Antibody Fv design against a Spiroplasma KH domain-containing protein

The target is a KH domain-containing protein from an unclassified Spiroplasma: MMNYINTVKILISPIVKDINNIQIRMLNENDNELEILIMTSDSDLARLIGKKGLIIDSICRLVNVKASREQKRIKVSLEAFNE

The starting Fv, numbered sequentially along each chain, is: VH: EVQLQQFGAELVKPGASVKISCKASGYTFTLYDIDWVKQSHGKSLEWIGDIFPYDDITVYNQKFKGKATLTVDKSSSTAYMELRSLTSEDTAIYYCARSNYNGMYHWGQGTSVTVSS VL: DIVMTQSPSSLSVSAGEKVTMSCKSSQSLYDSFFNENYPAWYQQKPGQPPKLLISGADTRASGVPDRFTGSGSGTDFTLTISSVQAEDLAVYYCQNPYKPPYTFGAGTKLELK

In silico complex, binder last:
């Protein structure tokens, strides 16, 4: 079931200021791995990373708890829209 | 390449304050914490505190509350630490470092602060 | 505060020997939910800032030679140098980077005979 993008959206929604201006895309998929890209404004990028990098680390870990039950591994990448 | 530039020496009088700088380059300054670490001669390392430049959220070691104040200037990608009410116990090398929850990956060369009468 | 206790305080060894040094934390640095240990190890050569060697108890930082190995779990952590070289003369510190205050051990000084 392709609900990992929705899981990421749910996890980041309380953290970002403008969820409607965030793009979440699946970049790569093979048998056991998925790469998800989150594209944001510069300010939301800092919020998603968080102090000591703990926010993005926690997001990745929680998504992978779900993914491991389906024998998959998720890589989450962050980019800002303005390069 | 990530660099944290510190200047090497400050000589100050007891009771005075000093503000030392840590200029960052080679990365996006707002995305990573800057930590400050004290090392007295012949002694271990003491964590003073850290600051997240995006939002200025700062955490201090309780031992250094009232002694140290951490700030940043985002426009110059520079972190500052002010030490107040200096005594001989404040004589040390002070490092800045860029960190995350795994550790301090990049260190400045340190600023030697000497408090003399 | 989490106290990081290192032993021994110093070691004097010949080049090519294997060395092992210990770091014990006063509280567990193991997260059972994520199955992770957090301690970091640093090398500090004379006149230089510390350099990160090991993160997450066992993960070598970029550019760190294979002779450096971190291990351990919970409260007991070990740094091993499999064949000591002259450039390894330094003080080695372990650190709690996980729960503030981010305390360091007192260090283990490595000297060559």
């Amino acid at each position: 079931m392709m609900n990992y993008i929705n899981t990421v959206k749910i996890l980041i929604s309380p953290i970002v200021k403008d969820i409607n201006n965030i793009q979440i895309r699946m970049l790569n998929e093979n048998d056991n791995e998925l790469e998800i890209l989150i594209m944001t404004s510069d300010s939301d990028l800092a919020r998603l990373i968080g102090k000591k990098g703990l926010i993005i680390d926690s997001i990745c870990r929680l998504v992978n708890v779900k993914a491991s039950r389906e024998q998959k591994r998720i890589k989450v990448s962050l980019e800002a829209f303005n390069e | 390449e990530v660099q944290l530039q510190q200047f090497g020496a400050e000589l100050v009088k007891p009771g005075a304050s000093v503000k030392i700088s840590c200029k960052a380059s080679g990365y996006t300054f707002t995305l990573y914490d800057i930590d400050w670490v004290k090392q007295s001669h012949g002694k271990s390392l003491e964590w003073i505190g850290d600051i997240f430049p995006y939002d200025d959220i700062t955490v201090y070691n309780q031992k250094f509350k009232g002694k140290a104040t951490l700030t940043v200037d985002k426009s110059s990608s520079t972190a500052y630490m002010e030490l107040r009410s200096l005594t001989s116990e404040d004589t040390a090398i002070y490092y800045c470092a860029r960190s995350n929850y795994n550790g301090m990956y990049h260190w400045g060369q340190g600023t030697s602060v000497t408090v003399s009468s | 505060d989490i106290v990081m206790t290192q032993s021994p305080s110093s070691l004097s060894v010949s080049a090519g020997e294997k060395v092992t040094m210990s770091c014990k934390s006063s509280q567990s640095l193991y997260d059972s939910f994520f199955n992770e240990n957090y301690p970091a190890w640093y090398q500090q050569k004379p006149g230089q800032p510390p350099k990160l060697l090991i993160s997450g108890a066992d993960t070598r930082a970029s550019g760190v030679p294979d002779r450096f190995t971190g291990s351990g779990s919970g409260t007991d952590f070990t740094l091993t140098i499999s064949s000591v070289q002259a450039e390894d003369l330094a003080v080695y510190y372990c650190q709690n980077p996980y729960k503030p205050p981010y305390t360091f051990g007192a260090g283990t000084k490595l000297e060559l005979k």

All structures and binding changes here are computed predictions, not experimental observations.

1. Heavy-chain D35E+F52L is made in the starting design, the first reference. Asp35 forms a salt bridge with target Lys52, and Phe52 lies against target Gly50 and Lys51. The variant is predicted to be by far the weaker binder. It has no reliable pose, so contacts cannot explain the loss.

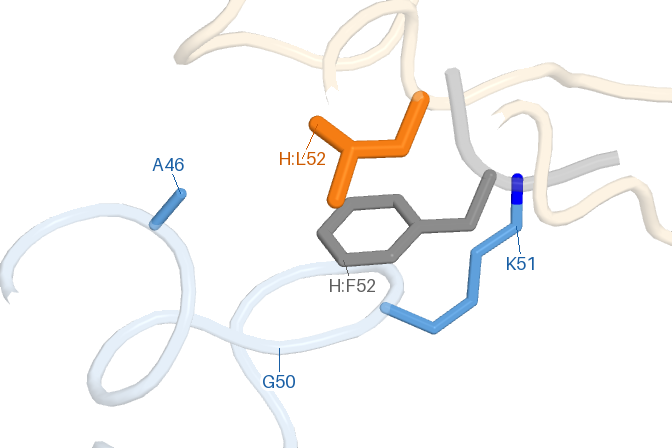
Heavy-chain F52L with target Ala46, Gly50 and Lys51, showing the old side chain in gray, the new one in orange and the target residues in blue. Dashes in these pictures mark polar contacts in a single prediction; the text goes by what most predictions agree on, which may be fewer bonds.

2. Heavy-chain F52K joins light-chain E36D, replacing the ring on target Gly50 and Lys51 and shortening the acid paired with target Arg61. Predicted binding is severely impaired. The complex cannot be modelled with confidence, though a lysine next to target Lys51 may be repelled.

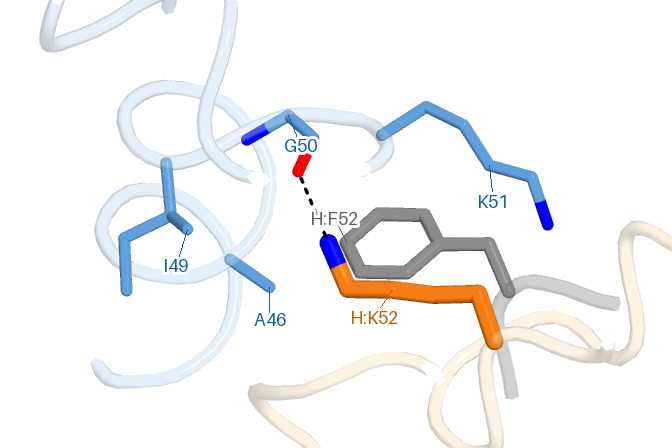
Heavy-chain F52K with target Ala46, Ile49, Gly50 and Lys51.

3. Heavy-chain F52A+Y54F comes with light-chain Y102V. Phe52 covers target Gly50 and Lys51, Tyr54 touches target Ser43 and Ala46 and hydrogen-bonds to Arg47, and Tyr102 rests on target Lys52. The combination greatly weakens the predicted interaction. No dependable pose emerges, but lost aromatic surface is a plausible cause.

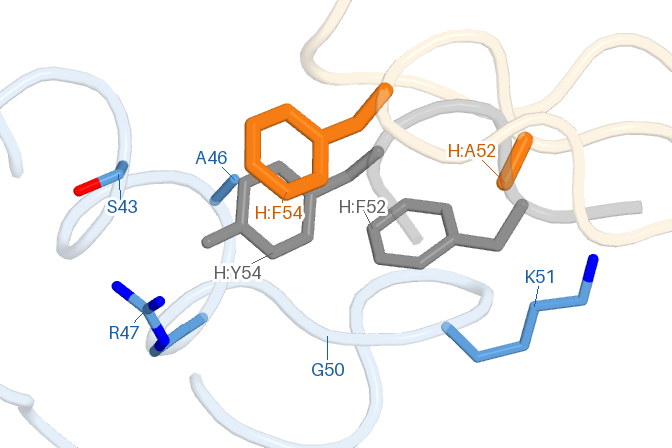
Heavy-chain F52A+Y54F with target Ser43, Ala46, Arg47, Gly50 and Lys51.

4. Heavy-chain L31Y+I57D is combined with light-chain N35E. Leu31 contacts target Leu45, Ala46 and Ile49, Ile57 meets target Lys51 through packing and a backbone hydrogen bond, and Asn35 has no steady partner. The variant is the stronger predicted binder and becomes the reference. Heavy-chain Tyr31 keeps the hydrophobic contacts and adds a hydrogen bond to target Asp42. Heavy-chain Asp57 preserves its contacts while bringing negative charge near target Lys51. Either could help, and light-chain Glu35 makes no lasting contact here.

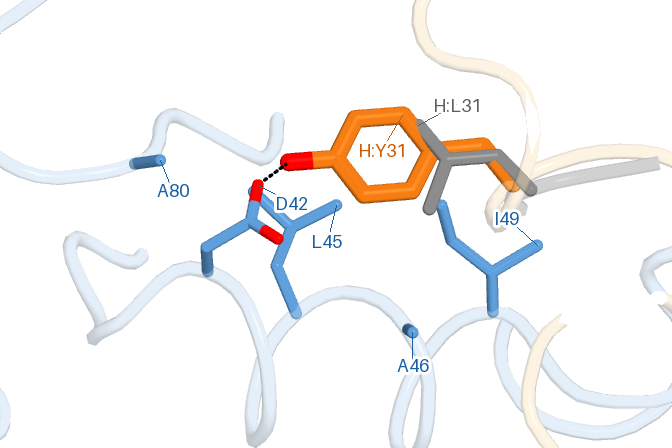
Heavy-chain L31Y with target Asp42, Leu45, Ala46, Ile49 and Ala80.

5. Heavy-chain Y101Q accompanies light-chain F34Y. Tyr101 bonds backbone to backbone with target Lys52, lies on target Leu54 and Asp57, and hydrogen-bonds to the latter. Phe34 touches target Arg61. Predicted binding is essentially unchanged, so the reference stays. Heavy-chain Gln101 loses packing against target Asp57 but keeps the hydrogen bonds, and light-chain Tyr34 still meets target Arg61, which may explain the tolerance.

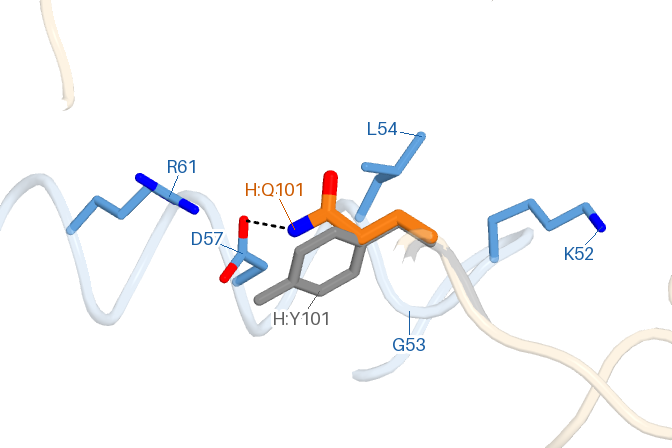
Heavy-chain Y101Q with target Lys52, Gly53, Leu54, Asp57 and Arg61.

6. Heavy-chain D33G+D57E alters residues around target Lys51. Asp33 forms a salt bridge with it and hydrogen-bonds to the target Lys52 backbone, while heavy-chain Asp57 contributes packing and a backbone hydrogen bond. The pair sharply weakens the modelled interaction. There is no trustworthy pose, but glycine cannot replace a carboxylate, making D33G the likelier cause.

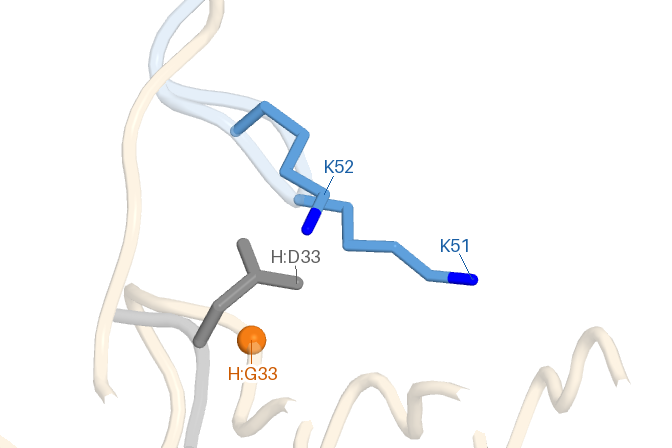
Heavy-chain D33G with target Lys51 and Lys52.

7. Heavy-chain Y54F+N100T removes the hydroxyl from the tyrosine that hydrogen-bonds to target Arg47 and replaces the asparagine resting on target Lys52. The variant is computed to be the stronger binder and is the new reference. Heavy-chain Phe54 keeps its packing without the hydrogen bond, Thr100 only grazes target Lys52, and heavy-chain Tyr101 gains a hydrogen bond to target Arg61. The contacts do not clearly explain the gain, though the loop may settle more favorably.

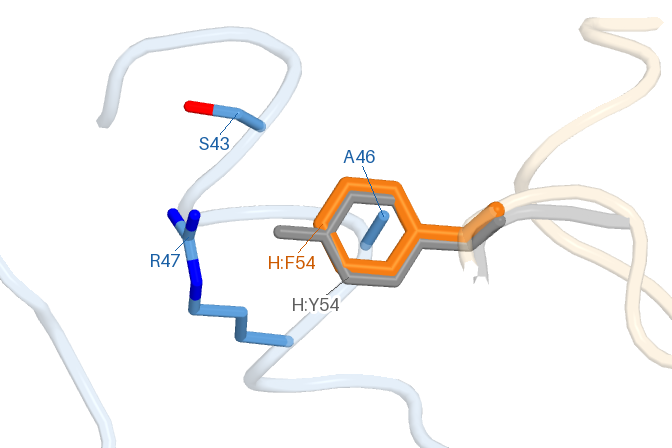
Heavy-chain Y54F with target Ser43, Ala46 and Arg47.

8. Heavy-chain Y101R is paired with light-chain P39L. Tyr101 engages target Lys52, Leu54, Asp57 and Arg61, whereas Pro39 has no steady contact. The mutations greatly strengthen the predicted interaction, and both enter the reference. Heavy-chain Arg101 keeps the backbone bond and packing and forms a salt bridge with target Asp57. Heavy-chain Asp33 now packs against target Lys51. Light-chain Phe33 gains contact with target Ser58 and a backbone hydrogen bond to target Arg61, which loses its salt bridge to light-chain Glu36. The new charge pair probably helps, but removing the proline may also reshape the light-chain loop.

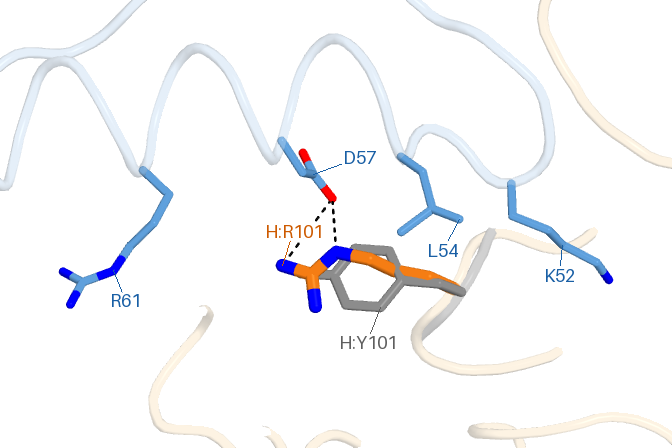
Heavy-chain Y101R with target Lys52, Leu54, Asp57 and Arg61.

9. Heavy-chain Y31N+D33G replaces the ring spanning target Asp42, Leu45, Ala46 and Ile49, and the acid holding target Lys51 and Lys52. Computed binding is heavily impaired, and no reliable pose is found. This repeat of D33G suggests that the acid matters, although the smaller Asn31 may share the blame.

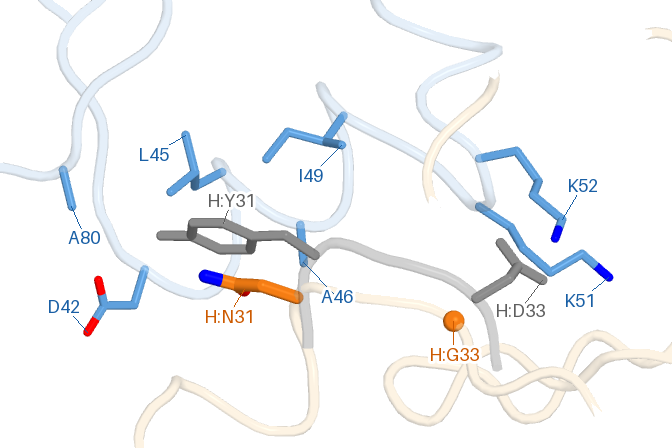
Heavy-chain Y31N+D33G with target Asp42, Leu45, Ala46, Ile49, Lys51, Lys52 and Ala80.

10. Heavy-chain T30I comes with light-chain D58S. Thr30 only brushes target Asp42 and Ala46, and light-chain Asp58 has no stable contact. The pair leaves the predicted interaction about where it was and is not kept. Heavy-chain Ile30 settles against target Ala46 while heavy-chain Tyr31 loses packing with target Asp42, possibly an even trade.

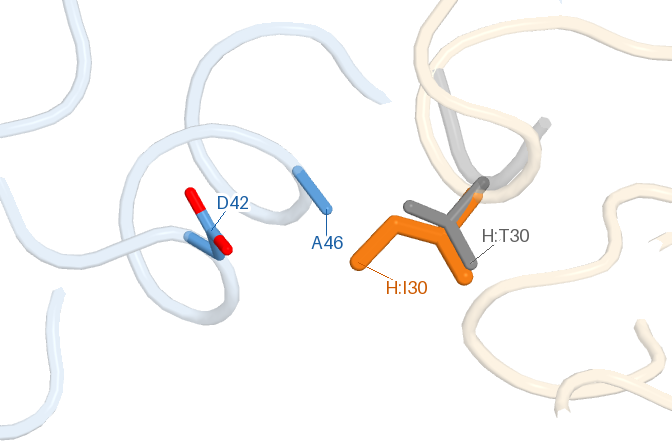
Heavy-chain T30I with target Asp42 and Ala46.

11. Heavy-chain F54W+S99V enlarges the ring on target Ser43, Ala46 and Arg47 and replaces the serine hydrogen-bonded to target Lys52. The variant is predicted to be much the weaker binder. The tryptophan loses target Ser43, the valine touches the lysine without bonding to it, and heavy-chain Tyr31 loses packing with target Asp42. Depriving a charged group of a polar partner is probably costly, and the larger ring may fit poorly.

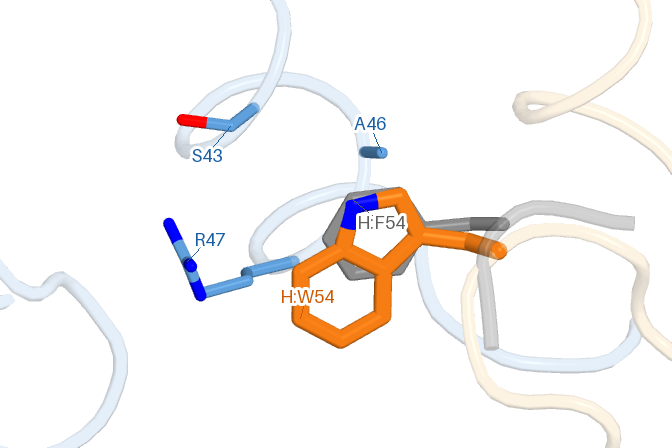
Heavy-chain F54W with target Ser43, Ala46 and Arg47.

12. Heavy-chain T30Y+F52S changes the threonine skimming target Asp42 and Ala46 and the ring over target Gly50 and Lys51. Modelled binding is greatly impaired. The tyrosine reaches target Ala46 and the serine hydrogen-bonds to target Lys51, but heavy-chain Asp33 and Arg101 lose packing with target Lys51 and Asp57, respectively. A small polar group seems a poor substitute for the ring.

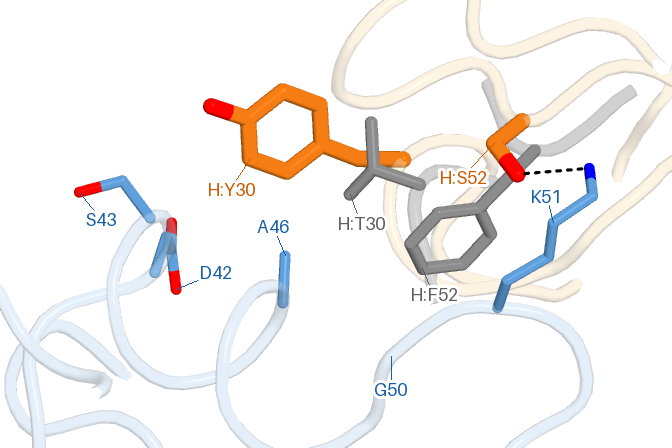
Heavy-chain T30Y+F52S with target Asp42, Ser43, Ala46, Gly50 and Lys51.

13. Heavy-chain D33N+F52R neutralizes the acid paired with target Lys51 and swaps the ring on target Gly50 and Lys51 for arginine. Together they drastically weaken the predicted interaction. The pose is uncertain, but both make the binder more positive near the target's lysines, which is likely unfavorable.

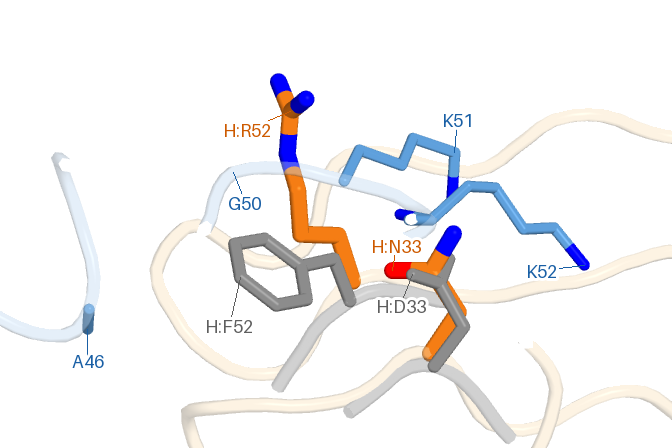
Heavy-chain D33N+F52R, overlaid on the reference pose, with target Ala46, Gly50, Lys51 and Lys52.

14. Heavy-chain D35S+F54L joins light-chain F34V. Asp35 pairs with target Lys52, Phe54 covers target Ser43, Ala46 and Arg47, and light-chain Phe34 now spans target Leu54, Asp57, Ser58 and Arg61. The variant is expected to be a far weaker binder. Without a credible pose, the cost cannot be divided between the lost charge and the lost rings.

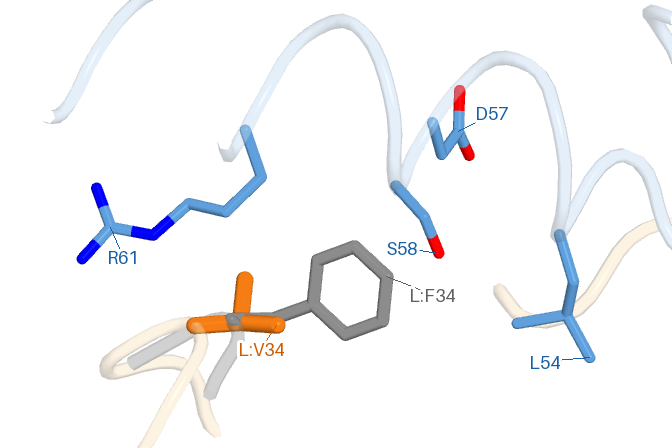
Light-chain F34V, overlaid on the reference pose, with target Leu54, Asp57, Ser58 and Arg61.

15. Heavy-chain F52K accompanies light-chain E35D. Phe52 sits on target Gly50 and Lys51, and Glu35 by now forms a salt bridge with target Arg61. Predicted binding is impaired. The new lysine hydrogen-bonds to the backbone of target Ala46 and Gly50, while the shorter acid scarcely reaches target Arg61. Heavy-chain Tyr32 picks up target Ile49, but heavy-chain Arg101 loses packing with target Asp57. The gains apparently fail to repay the lost ring and salt bridge.

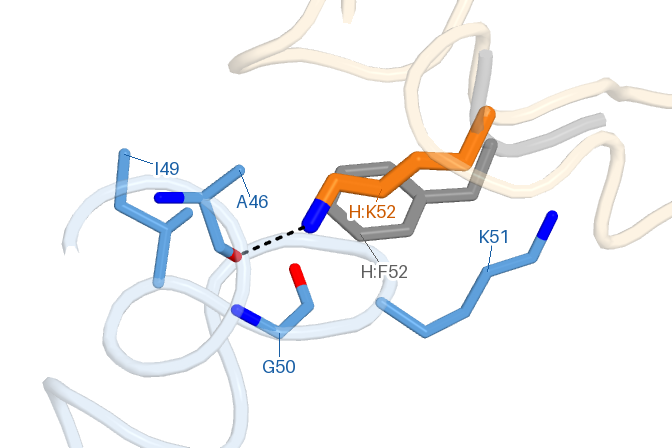
Heavy-chain F52K with target Ala46, Ile49, Gly50 and Lys51.

16. Heavy-chain T30V+F52L puts aliphatic side chains in place of the threonine near target Asp42 and Ala46 and the ring on target Gly50 and Lys51. This weakens the predicted interaction. The valine has no steady contact, the leucine keeps only target Lys51, and heavy-chain Tyr31 loses packing with target Asp42. A flat ring may cover the glycine better than a branched chain does.

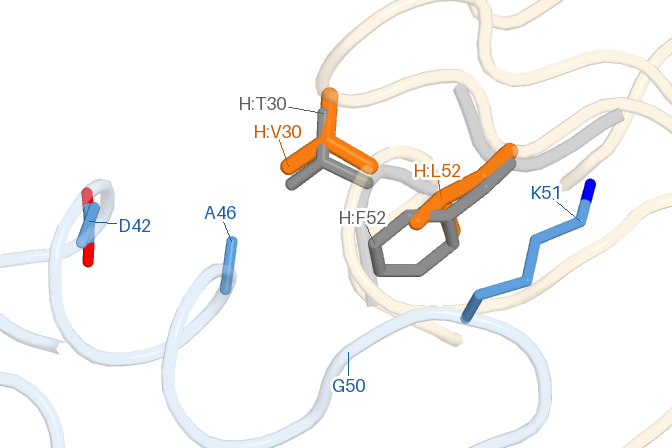
Heavy-chain T30V+F52L with target Asp42, Ala46, Gly50 and Lys51.

The best design is the reference from trial 8, carrying heavy-chain L31Y+Y54F+I57D+N100T+Y101R and light-chain N35E+P39L. Its interface is modelled with confidence, and it is predicted to bind far better than the start: VH: EVQLQQFGAELVKPGASVKISCKASGYTFTYYDIDWVKQSHGKSLEWIGDIFPFDDDTVYNQKFKGKATLTVDKSSSTAYMELRSLTSEDTAIYYCARSTRNGMYHWGQGTSVTVSS VL: DIVMTQSPSSLSVSAGEKVTMSCKSSQSLYDSFFEENYLAWYQQKPGQPPKLLISGADTRASGVPDRFTGSGSGTDFTLTISSVQAEDLAVYYCQNPYKPPYTFGAGTKLELK

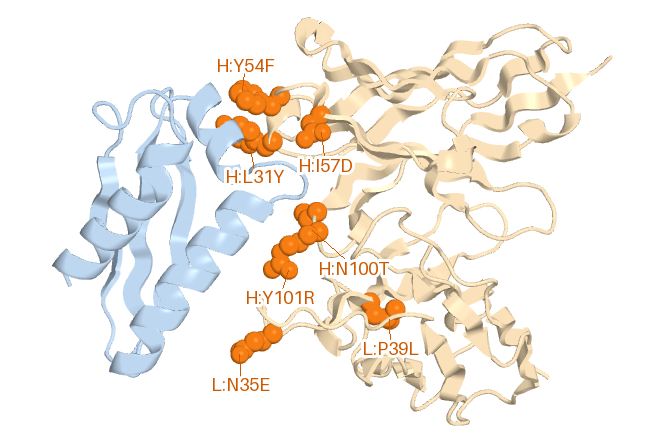
The final complex, with the target in pale blue, the binder in pale orange and side chains that differ from the start as orange spheres.

The predictions favor an acidic, polar site around target Lys51 and Lys52, with salt bridges from heavy-chain Asp33, Asp35 and Asp50 and hydrogen bonds from heavy-chain Ser99 and the Asp57 backbone. Beside it they favor aromatic rings: heavy-chain Tyr31 and Phe54 along the target helix from Asp42 to Ile49, and heavy-chain Phe52 over target Gly50 and Lys51. On the helix from target Leu54 to Leu62, they favor packing by light-chain Phe33 and Phe34 and long, complementary charges, with heavy-chain Arg101 facing target Asp57 and light-chain Glu35 facing target Arg61.

No mutation is tested alone, so individual roles remain inferences. Even so, the predictions argue against replacing heavy-chain Phe52, shrinking the other interface rings, or removing acids and hydrogen-bond partners from around the target's lysine pair.